# A nanobody against a Paenibacillus DUF3024 protein

The target is a DUF3024 domain-containing protein from Paenibacillus.

Target sequence: MDDFTKKRIQKIMDNYTQNAVPEHVKSQMKVNYKIRGNHVTLIEERQAFRSEQWVEMPVAQFRLDEKAWKIYWQDSKGRWHFIDDIEPNEDFETQLKIVDEGHNGMFWG

Starting nanobody, numbered sequentially along the chain: QVQLVESGGGLVRPGGSLRLSCAASGSTFGIRAMGWYRQAPGKQRELVARISSRGNIDYADSVKGRFTISRDNAKNAVYLQMNSLKPEDTAVYYCNAWKNVLTAKDYWGQGTQVTVSS

Folding the sequences together gives this model.
């Protein structure tokens, strides 16, 4: 994606991930993101049992395809699947809201 | 939006057991975690146990091996089995749930007293 779009996505995701978890929870769980090419990956991080290391668990991936954002979910084998009952949309914030709301429990449980 | 009702507190001798229950009602869809915090007089509220919608469980070090959190999704309820209770477990225990609608939203129960005394 172009630099303008990337900077806009970074601003949206910085604000979202910083406010996605209550303050009293942040010492044990975080929400973060990674941008690679046209892919924005929303990630939940947790401390592993008896470890100071954080384990990353992908929640959803947003893929920019011909000016529209498509939403993918990751199966137990780590494979990404397009979610065909969610229409692609040019507005990233609309797609983020769908994932945030959970889409029938698909993303957050 | 979300109402949390705790039950199961009471007075118990050291070494005894109690089971706390918390039922969630209202707009419960999208709850990302439920759990228990406790607050003793003059102390800050502290995490006891939390279970996420994905099944991840966090315990305070002071209760590991003695307390067990579990969840009943059909009843929108969370339970805390407290075994081998000690006087230092005496506190008000609060049920907590949170979800996100673009900003994290916290919900707290009114609390249930647990007293561990000889």
């Amino acid at each position: 994606m172009d630099d303008f779009t990337k900077k806009r996505i970074q601003k949206i995701m910085d604000n979202y991930t910083q406010n996605a978890v209550p303050e009293h929870v942040k010492s044990q769980m975080k929400v973060n993101y990674k941008i690679r090419g046209n892919h924005v990956t929303l990630i939940e991080e947790r401390q592993a049992f008896r470890s100071e290391q954080w384990v990353e668990m992908p929640v959803a991936q947003f893929r920019l395809d011909e000016k529209a954002w498509k939403i993918y979910w990751q199966d137990s084998k780590g494979r990404w699947h397009f979610i065909d009952d969610i229409e692609p949309n040019e507005d990233f914030e609309t797609q983020l809201k769908i994932v945030d709301e959970g889409h029938n429990g698909m993303f957050w449980g | 939006q979300v109402q949390l009702v705790e039950s199961g507190g009471g007075l118990v001798r050291p070494g005894g057991s109690l089971r706390l229950s918390c039922a969630a009602s209202g707009s419960t869809f999208g709850i990302r975690a439920m759990g228990w915090y406790r607050q003793a007089p003059g102390k800050q509220r502290e995490l006891v146990a939390r279970i996420s919608s994905r099944g991840n469980i966090d315990y305070a070090d002071s209760v590991k091996g003695r307390f067990t959190i579990s969840r009943d999704n059909a009843k929108n309820a969370v339970y805390l089995q407290m075994n081998s209770l000690k006087p230092e477990d005496t506190a008000v225990y609060y049920c907590n749930a949170w979800k996100n609608v673009l900003t994290a939203k916290d919900y707290w129960g009114q609390g249930t007293q647990v007293t561990v005394s000889s």

Every structure and outcome here is a computer model's prediction, with nothing measured in a lab.

## CDR3 along the target's helix, CDR2 beside its strands

Design 1 makes the swap A104G in the binder's CDR3 and comes out about level with the start in the prediction. A104 touches target V21 and P22 and forms a backbone-to-backbone hydrogen bond with target N19. Glycine removes the methyl group, but the model cannot place this variant reliably, so contacts do not explain the tie. The start remains the template, the best design so far and the base for further swaps.

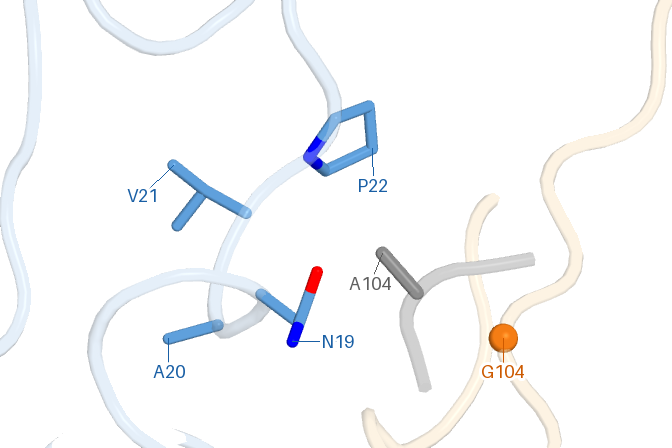
A104G beside target N19, V21 and P22, with the old side chain gray, the new residue orange and the target blue. Throughout, dashed lines are the polar contacts of just the one model drawn; a bond that most other predictions lack is treated as absent in the text.

Design 2 combines R54F and D58H in CDR2 and is less likely to bind, by the model. In the template, R54 only grazes target F107 and W108, while D58 forms a salt bridge with target R46. The new arrangement is uncertain. Losing that charge pair is a plausible cost, though either swap could be responsible.

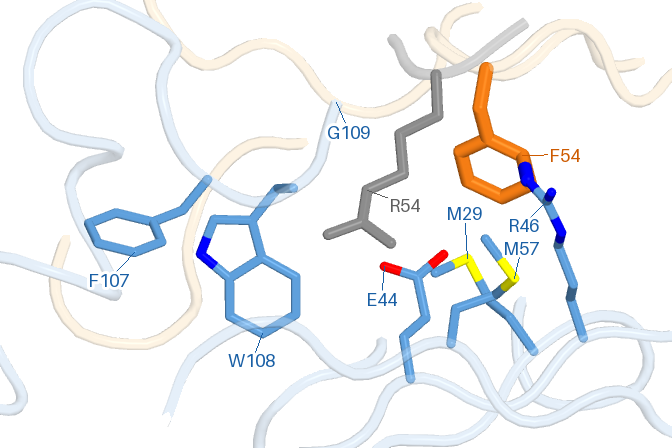
R54F among target E44, R46, F107 and W108.

Design 3, N100T in CDR3, comes out far ahead in the prediction and becomes the template. Both side chains rest against target A20 and hydrogen-bond to its backbone, but threonine gives up asparagine's contact with target D100. Binder Y37, in the framework, also gains a hydrogen bond to the backbone of target H24. Threonine's compact, branched shape may hold the loop more steadily against the target.

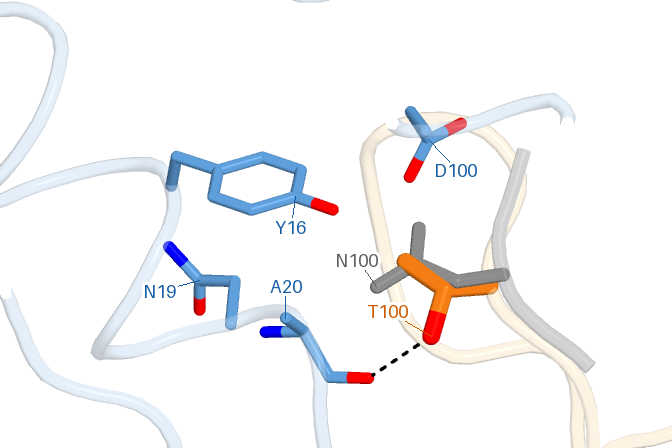
N100T near target A20 and D100.

Design 4 pairs R54I in CDR2 with N96Q in CDR3, and the model finds it far less likely to bind. In this template, R54 hydrogen-bonds to the backbone of target F107 and lies against target W108 and G109, whereas N96 just brushes target H24. Isoleucine's side chain cannot donate that bond, but with two swaps and no dependable structure, the cause stays open.

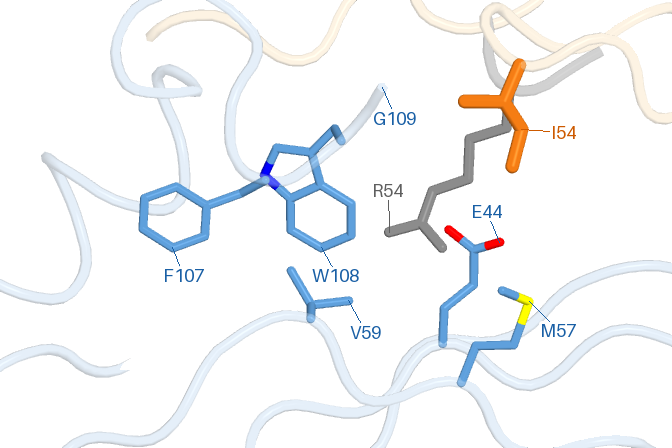
R54I, laid onto the earlier design's pose, near target F107, W108 and G109.

Design 5 introduces F29S in CDR1 and N56F in CDR2. It comes out ahead in the prediction, and both swaps join the template. Binder position 29 has no lasting target contact before or after. N56 touches target R46, and F56 reaches target M57 as well. A broad ring plausibly suits these two long side chains, although F29S could contribute indirectly.

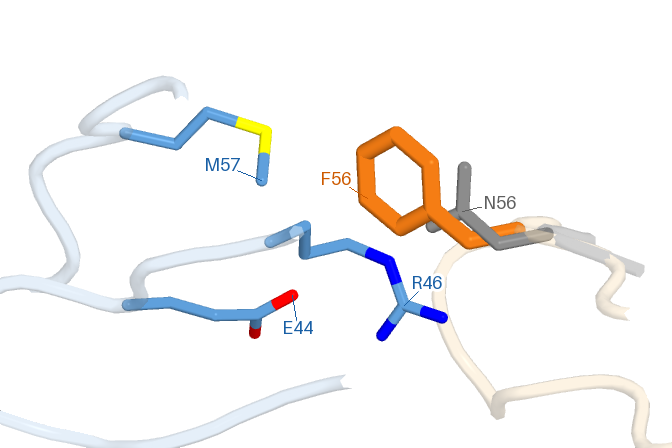
N56F beside target E44, R46 and M57.

## CDR2 at target E44, R46 and M57

Design 6, with R54L and F56L, falls far behind in the prediction. The template's R54 now forms a salt bridge with target E44 and leans on target W108, while L54 merely skims target G109. L56 keeps the contact with target R46 but loses M57. A charge pair and a nonpolar contact disappear together, and either loss could matter.

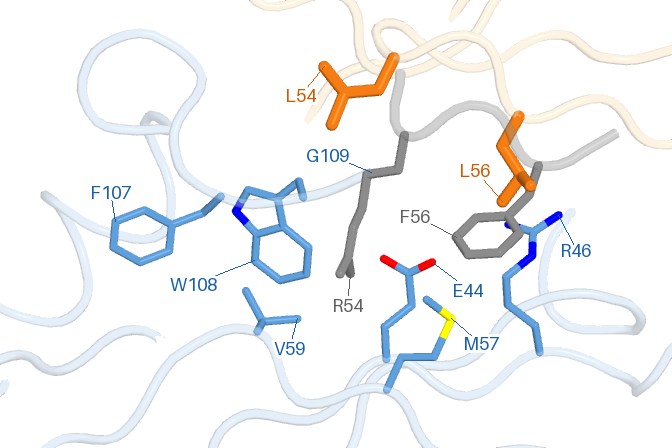
R54L and F56L with target E44, R46, M57 and W108.

Design 7 makes F56L alone and is far less likely to bind than the template, by the model. Leucine again touches target R46 without reaching M57, and binder D58 loses its contact with target Q28. This swap is therefore costly by itself. The site seems to need the ring's reach and flat face, beyond simple hydrophobicity.

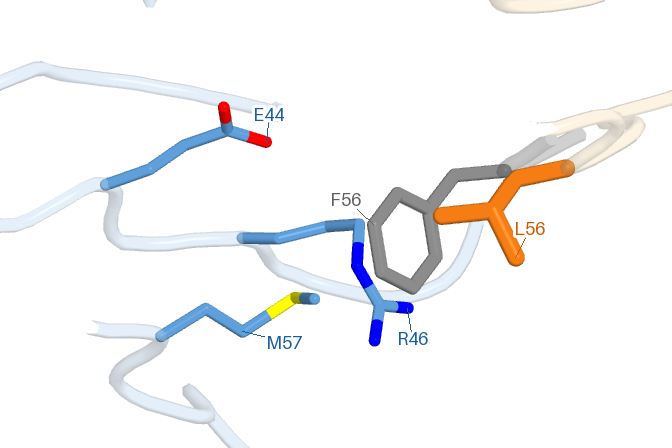
F56L beside target E44, R46 and M57.

## CDR3 between target P22 and D100

Design 8 applies A104G to the current template and lands far behind in the prediction. A104 still meets target N19, V21 and P22, while the glycine variant has no reliable placement. Lost packing or a floppier loop could be to blame, but neither explains why design 1 tolerates the same swap. Its effect evidently depends on the surrounding sequence.

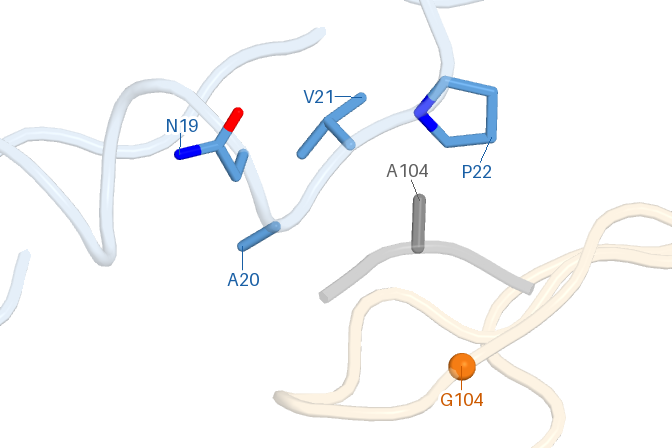
A104G, overlaid on the earlier design's pose, beside target N19, V21 and P22.

Design 9 carries V101P and D106G in CDR3, which make it far less likely to bind, by the model. V101 hardly reaches target D100, but D106 sits against target P22 and hydrogen-bonds to target H24. The new contacts are uncertain. Glycine deletes a polar side chain and proline constrains the backbone, so either could disrupt the fit.

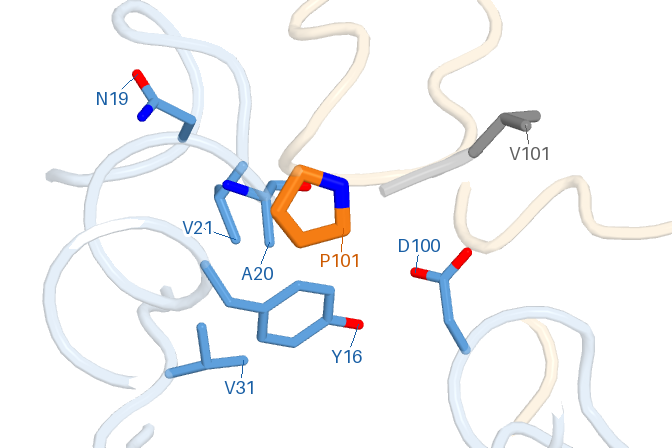
V101P, laid onto the earlier design's pose, near target Y16, A20 and D100.

Design 10 joins F56I in CDR2 to L102P in CDR3, and the prediction puts it far behind. In the template, F56 covers target R46 and M57, while L102 touches target Y16 and D100 and hydrogen-bonds to the latter through its own backbone. No trustworthy structure emerges, but the swaps remove both an aromatic ring and a backbone NH, each a possible cause.

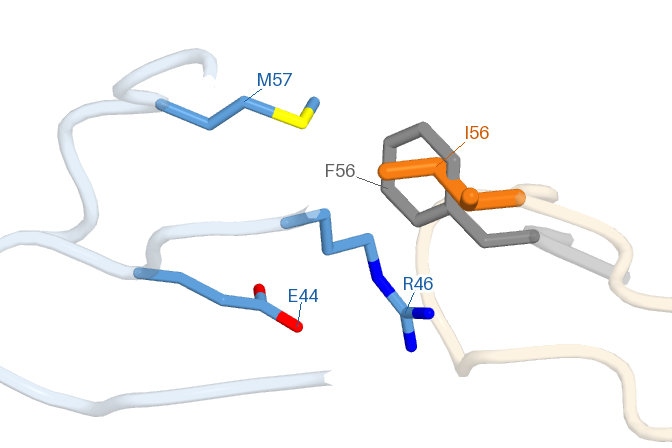
F56I near target E44, R46 and M57.

Design 11 tries F56Y with L102P and is far less likely to bind, by the model. Y56 preserves the contacts with target R46 and M57. P102 still touches target Y16 but loses both the packing and the hydrogen bond with target D100. Since proline has no backbone NH to donate, it is the likelier cause, although tyrosine is never tested alone.

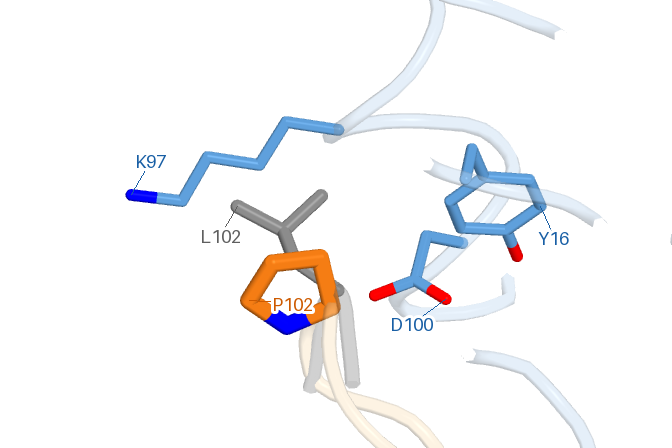
L102P beside target Y16, K97 and D100.

Design 12, the single swap A104M, comes out far behind in the prediction. Methionine keeps none of alanine's contacts with target N19, V21 and P22. Binder T103 leaves target N19, and binder T100 trades its hydrogen bond to target A20 for one to target D100. In CDR2, R54 picks up target M57 and P58. The long side chain probably does not fit, shifting the binder across the surface.

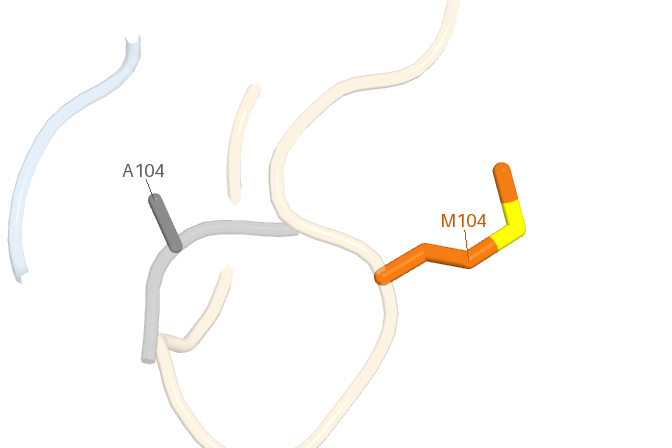
A104M, with the old binder laid onto the new pose and no target residue close enough to draw.

Design 13 combines S53I in CDR2 with T100S in CDR3, and by the model, binding is far less likely. S53 hydrogen-bonds to the backbone of target W108 and touches target G109, whereas I53 only grazes them. S100 bonds to target D100 in place of A20. Binder V101 and L102 gain contacts with target D100 and L96, respectively, but R54 loses its salt bridge to target E44 and T103 leaves target N19. The new contacts apparently fail to compensate, and neither swap can be singled out.

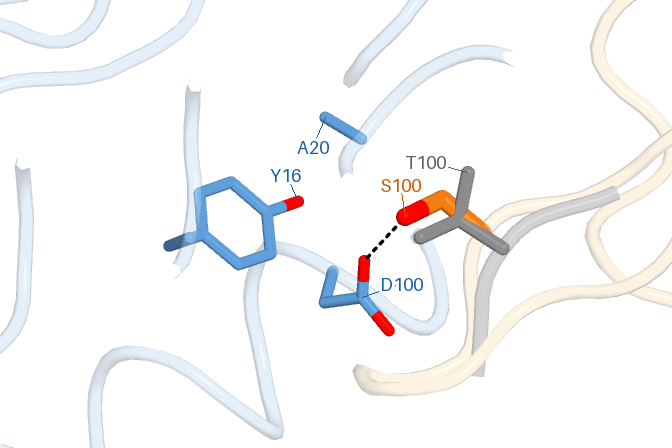
T100S among target Y16, A20 and D100.

Design 14 brings L102M and A104V into CDR3. It is more likely to bind, by the model, and becomes the template. M102 keeps leucine's contacts with target Y16 and D100, including the backbone hydrogen bond, and adds target L96 and K97. V104 retains alanine's contacts with target N19, V21 and P22. Flexible methionine may follow the helix surface better, and valine may fit more snugly, but the gain belongs to the pair.

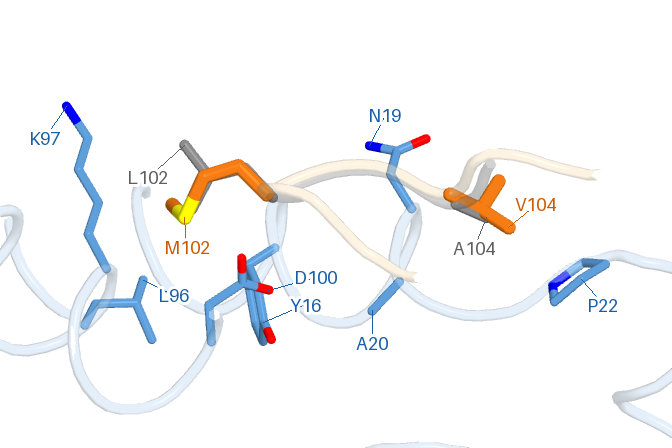
L102M and A104V with target Y16, N19, P22, L96, K97 and D100.

## CDR2 at the target's C-terminal loop

Design 15 makes S53K in CDR2 and V101P in CDR3, and trails far behind in the prediction. The template's S53 bonds to the backbone of target W108, and V101 has only a glancing contact with target D100. The variant cannot be positioned with confidence. Lysine may be too long for serine's place, or proline may distort CDR3.

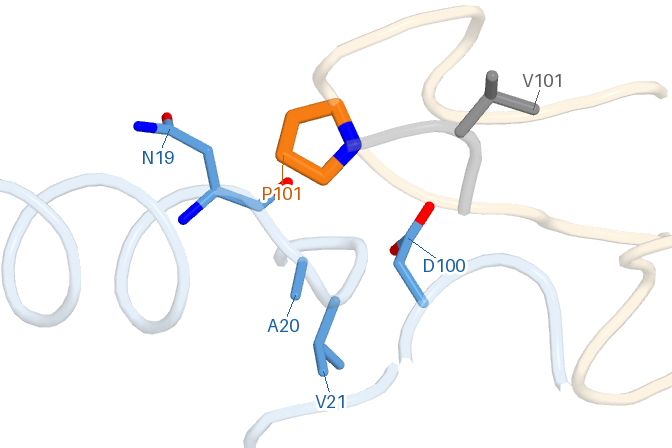
V101P, overlaid on the earlier design's pose, near target N19, A20 and D100.

Design 16, with R54W in CDR2 and D106H in CDR3, is far less likely to bind, by the model. In the template, R54 engages target E44 and W108, and D106 engages target P22 and H24. Tryptophan cannot replace the salt bridge, and histidine may not reproduce aspartate's hydrogen bond, but there is no reliable structure to show what happens.

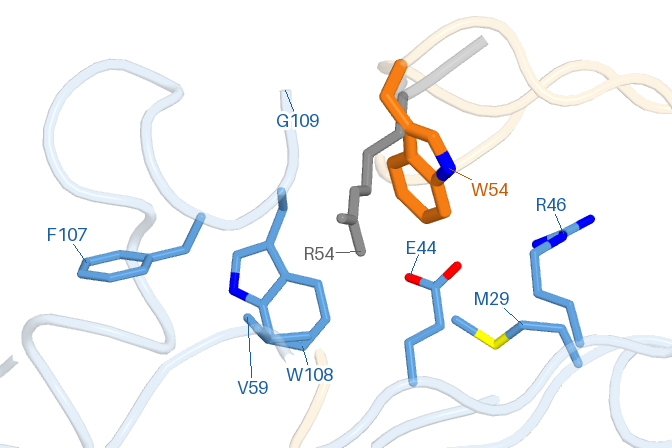
R54W, laid onto the earlier design's pose, among target E44, F107 and W108.

Design 17 puts R54Q and D58F into CDR2 and comes out far behind in the prediction. Q54 still rests on target W108 and F58 on target Q28, but the salt bridges to target E44 and R46 are both gone. Because that packing survives, the result suggests that at least one of the charge pairs matters.

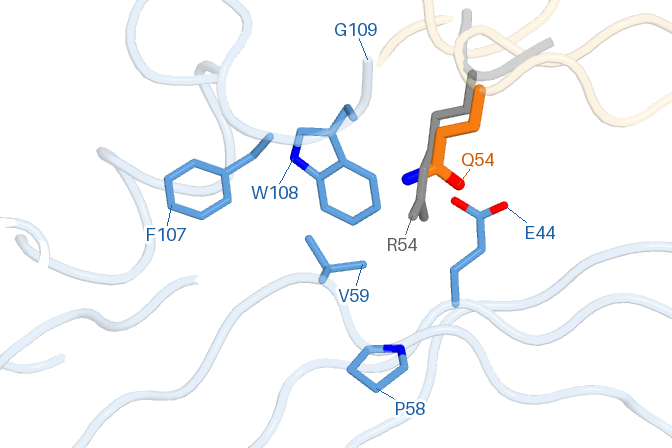
R54Q near target E44, F107 and W108.

## The whole interface

The best overall is design 14, carrying F29S, N56F, N100T, L102M and A104V. It comes out far ahead of the start in the prediction, and the model is confident in its interface.

Final sequence: QVQLVESGGGLVRPGGSLRLSCAASGSTSGIRAMGWYRQAPGKQRELVARISSRGFIDYADSVKGRFTISRDNAKNAVYLQMNSLKPEDTAVYYCNAWKTVMTVKDYWGQGTQVTVSS

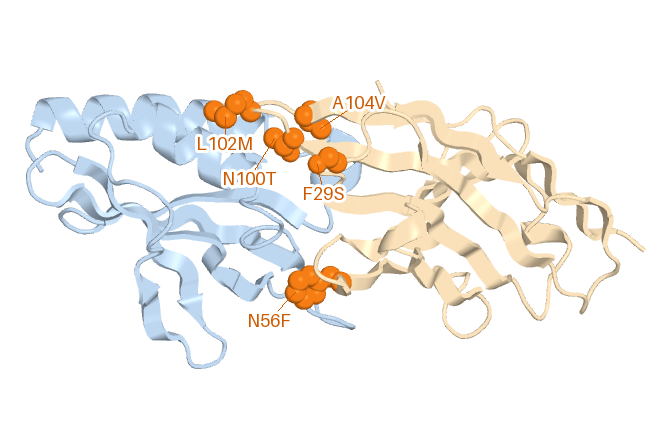
The final complex, with the target pale blue, the binder pale orange and side chains that differ from the start as orange spheres.

In CDR3, the predictions favor threonine at binder position 100, hydrogen-bonded to the backbone of target A20. They also favor a nonpolar residue with a backbone NH at 102 and a compact one at 104, with methionine and valine the best pair tried. Binder W98, never swapped, covers target V21, P22, V25 and M29.

In CDR2, they favor an aromatic ring at 56 over target R46 and M57, flanked by complementary charges: R54 for target E44 and D58 for target R46. Small, polar S53 meets the backbone of target W108. Around these sites, binder R32 pairs with target D100, binder R50 bonds to target Q28, and binder Y37, D106 and W108 gather at target H24.

The predictions argue against leucine at binder position 56, and against methionine or, in the improved template, glycine at 104. Less directly, because those swaps come in pairs, they discourage proline at 101 or 102, bulky residues at 53, and removing the charges at 54, 58 or 106.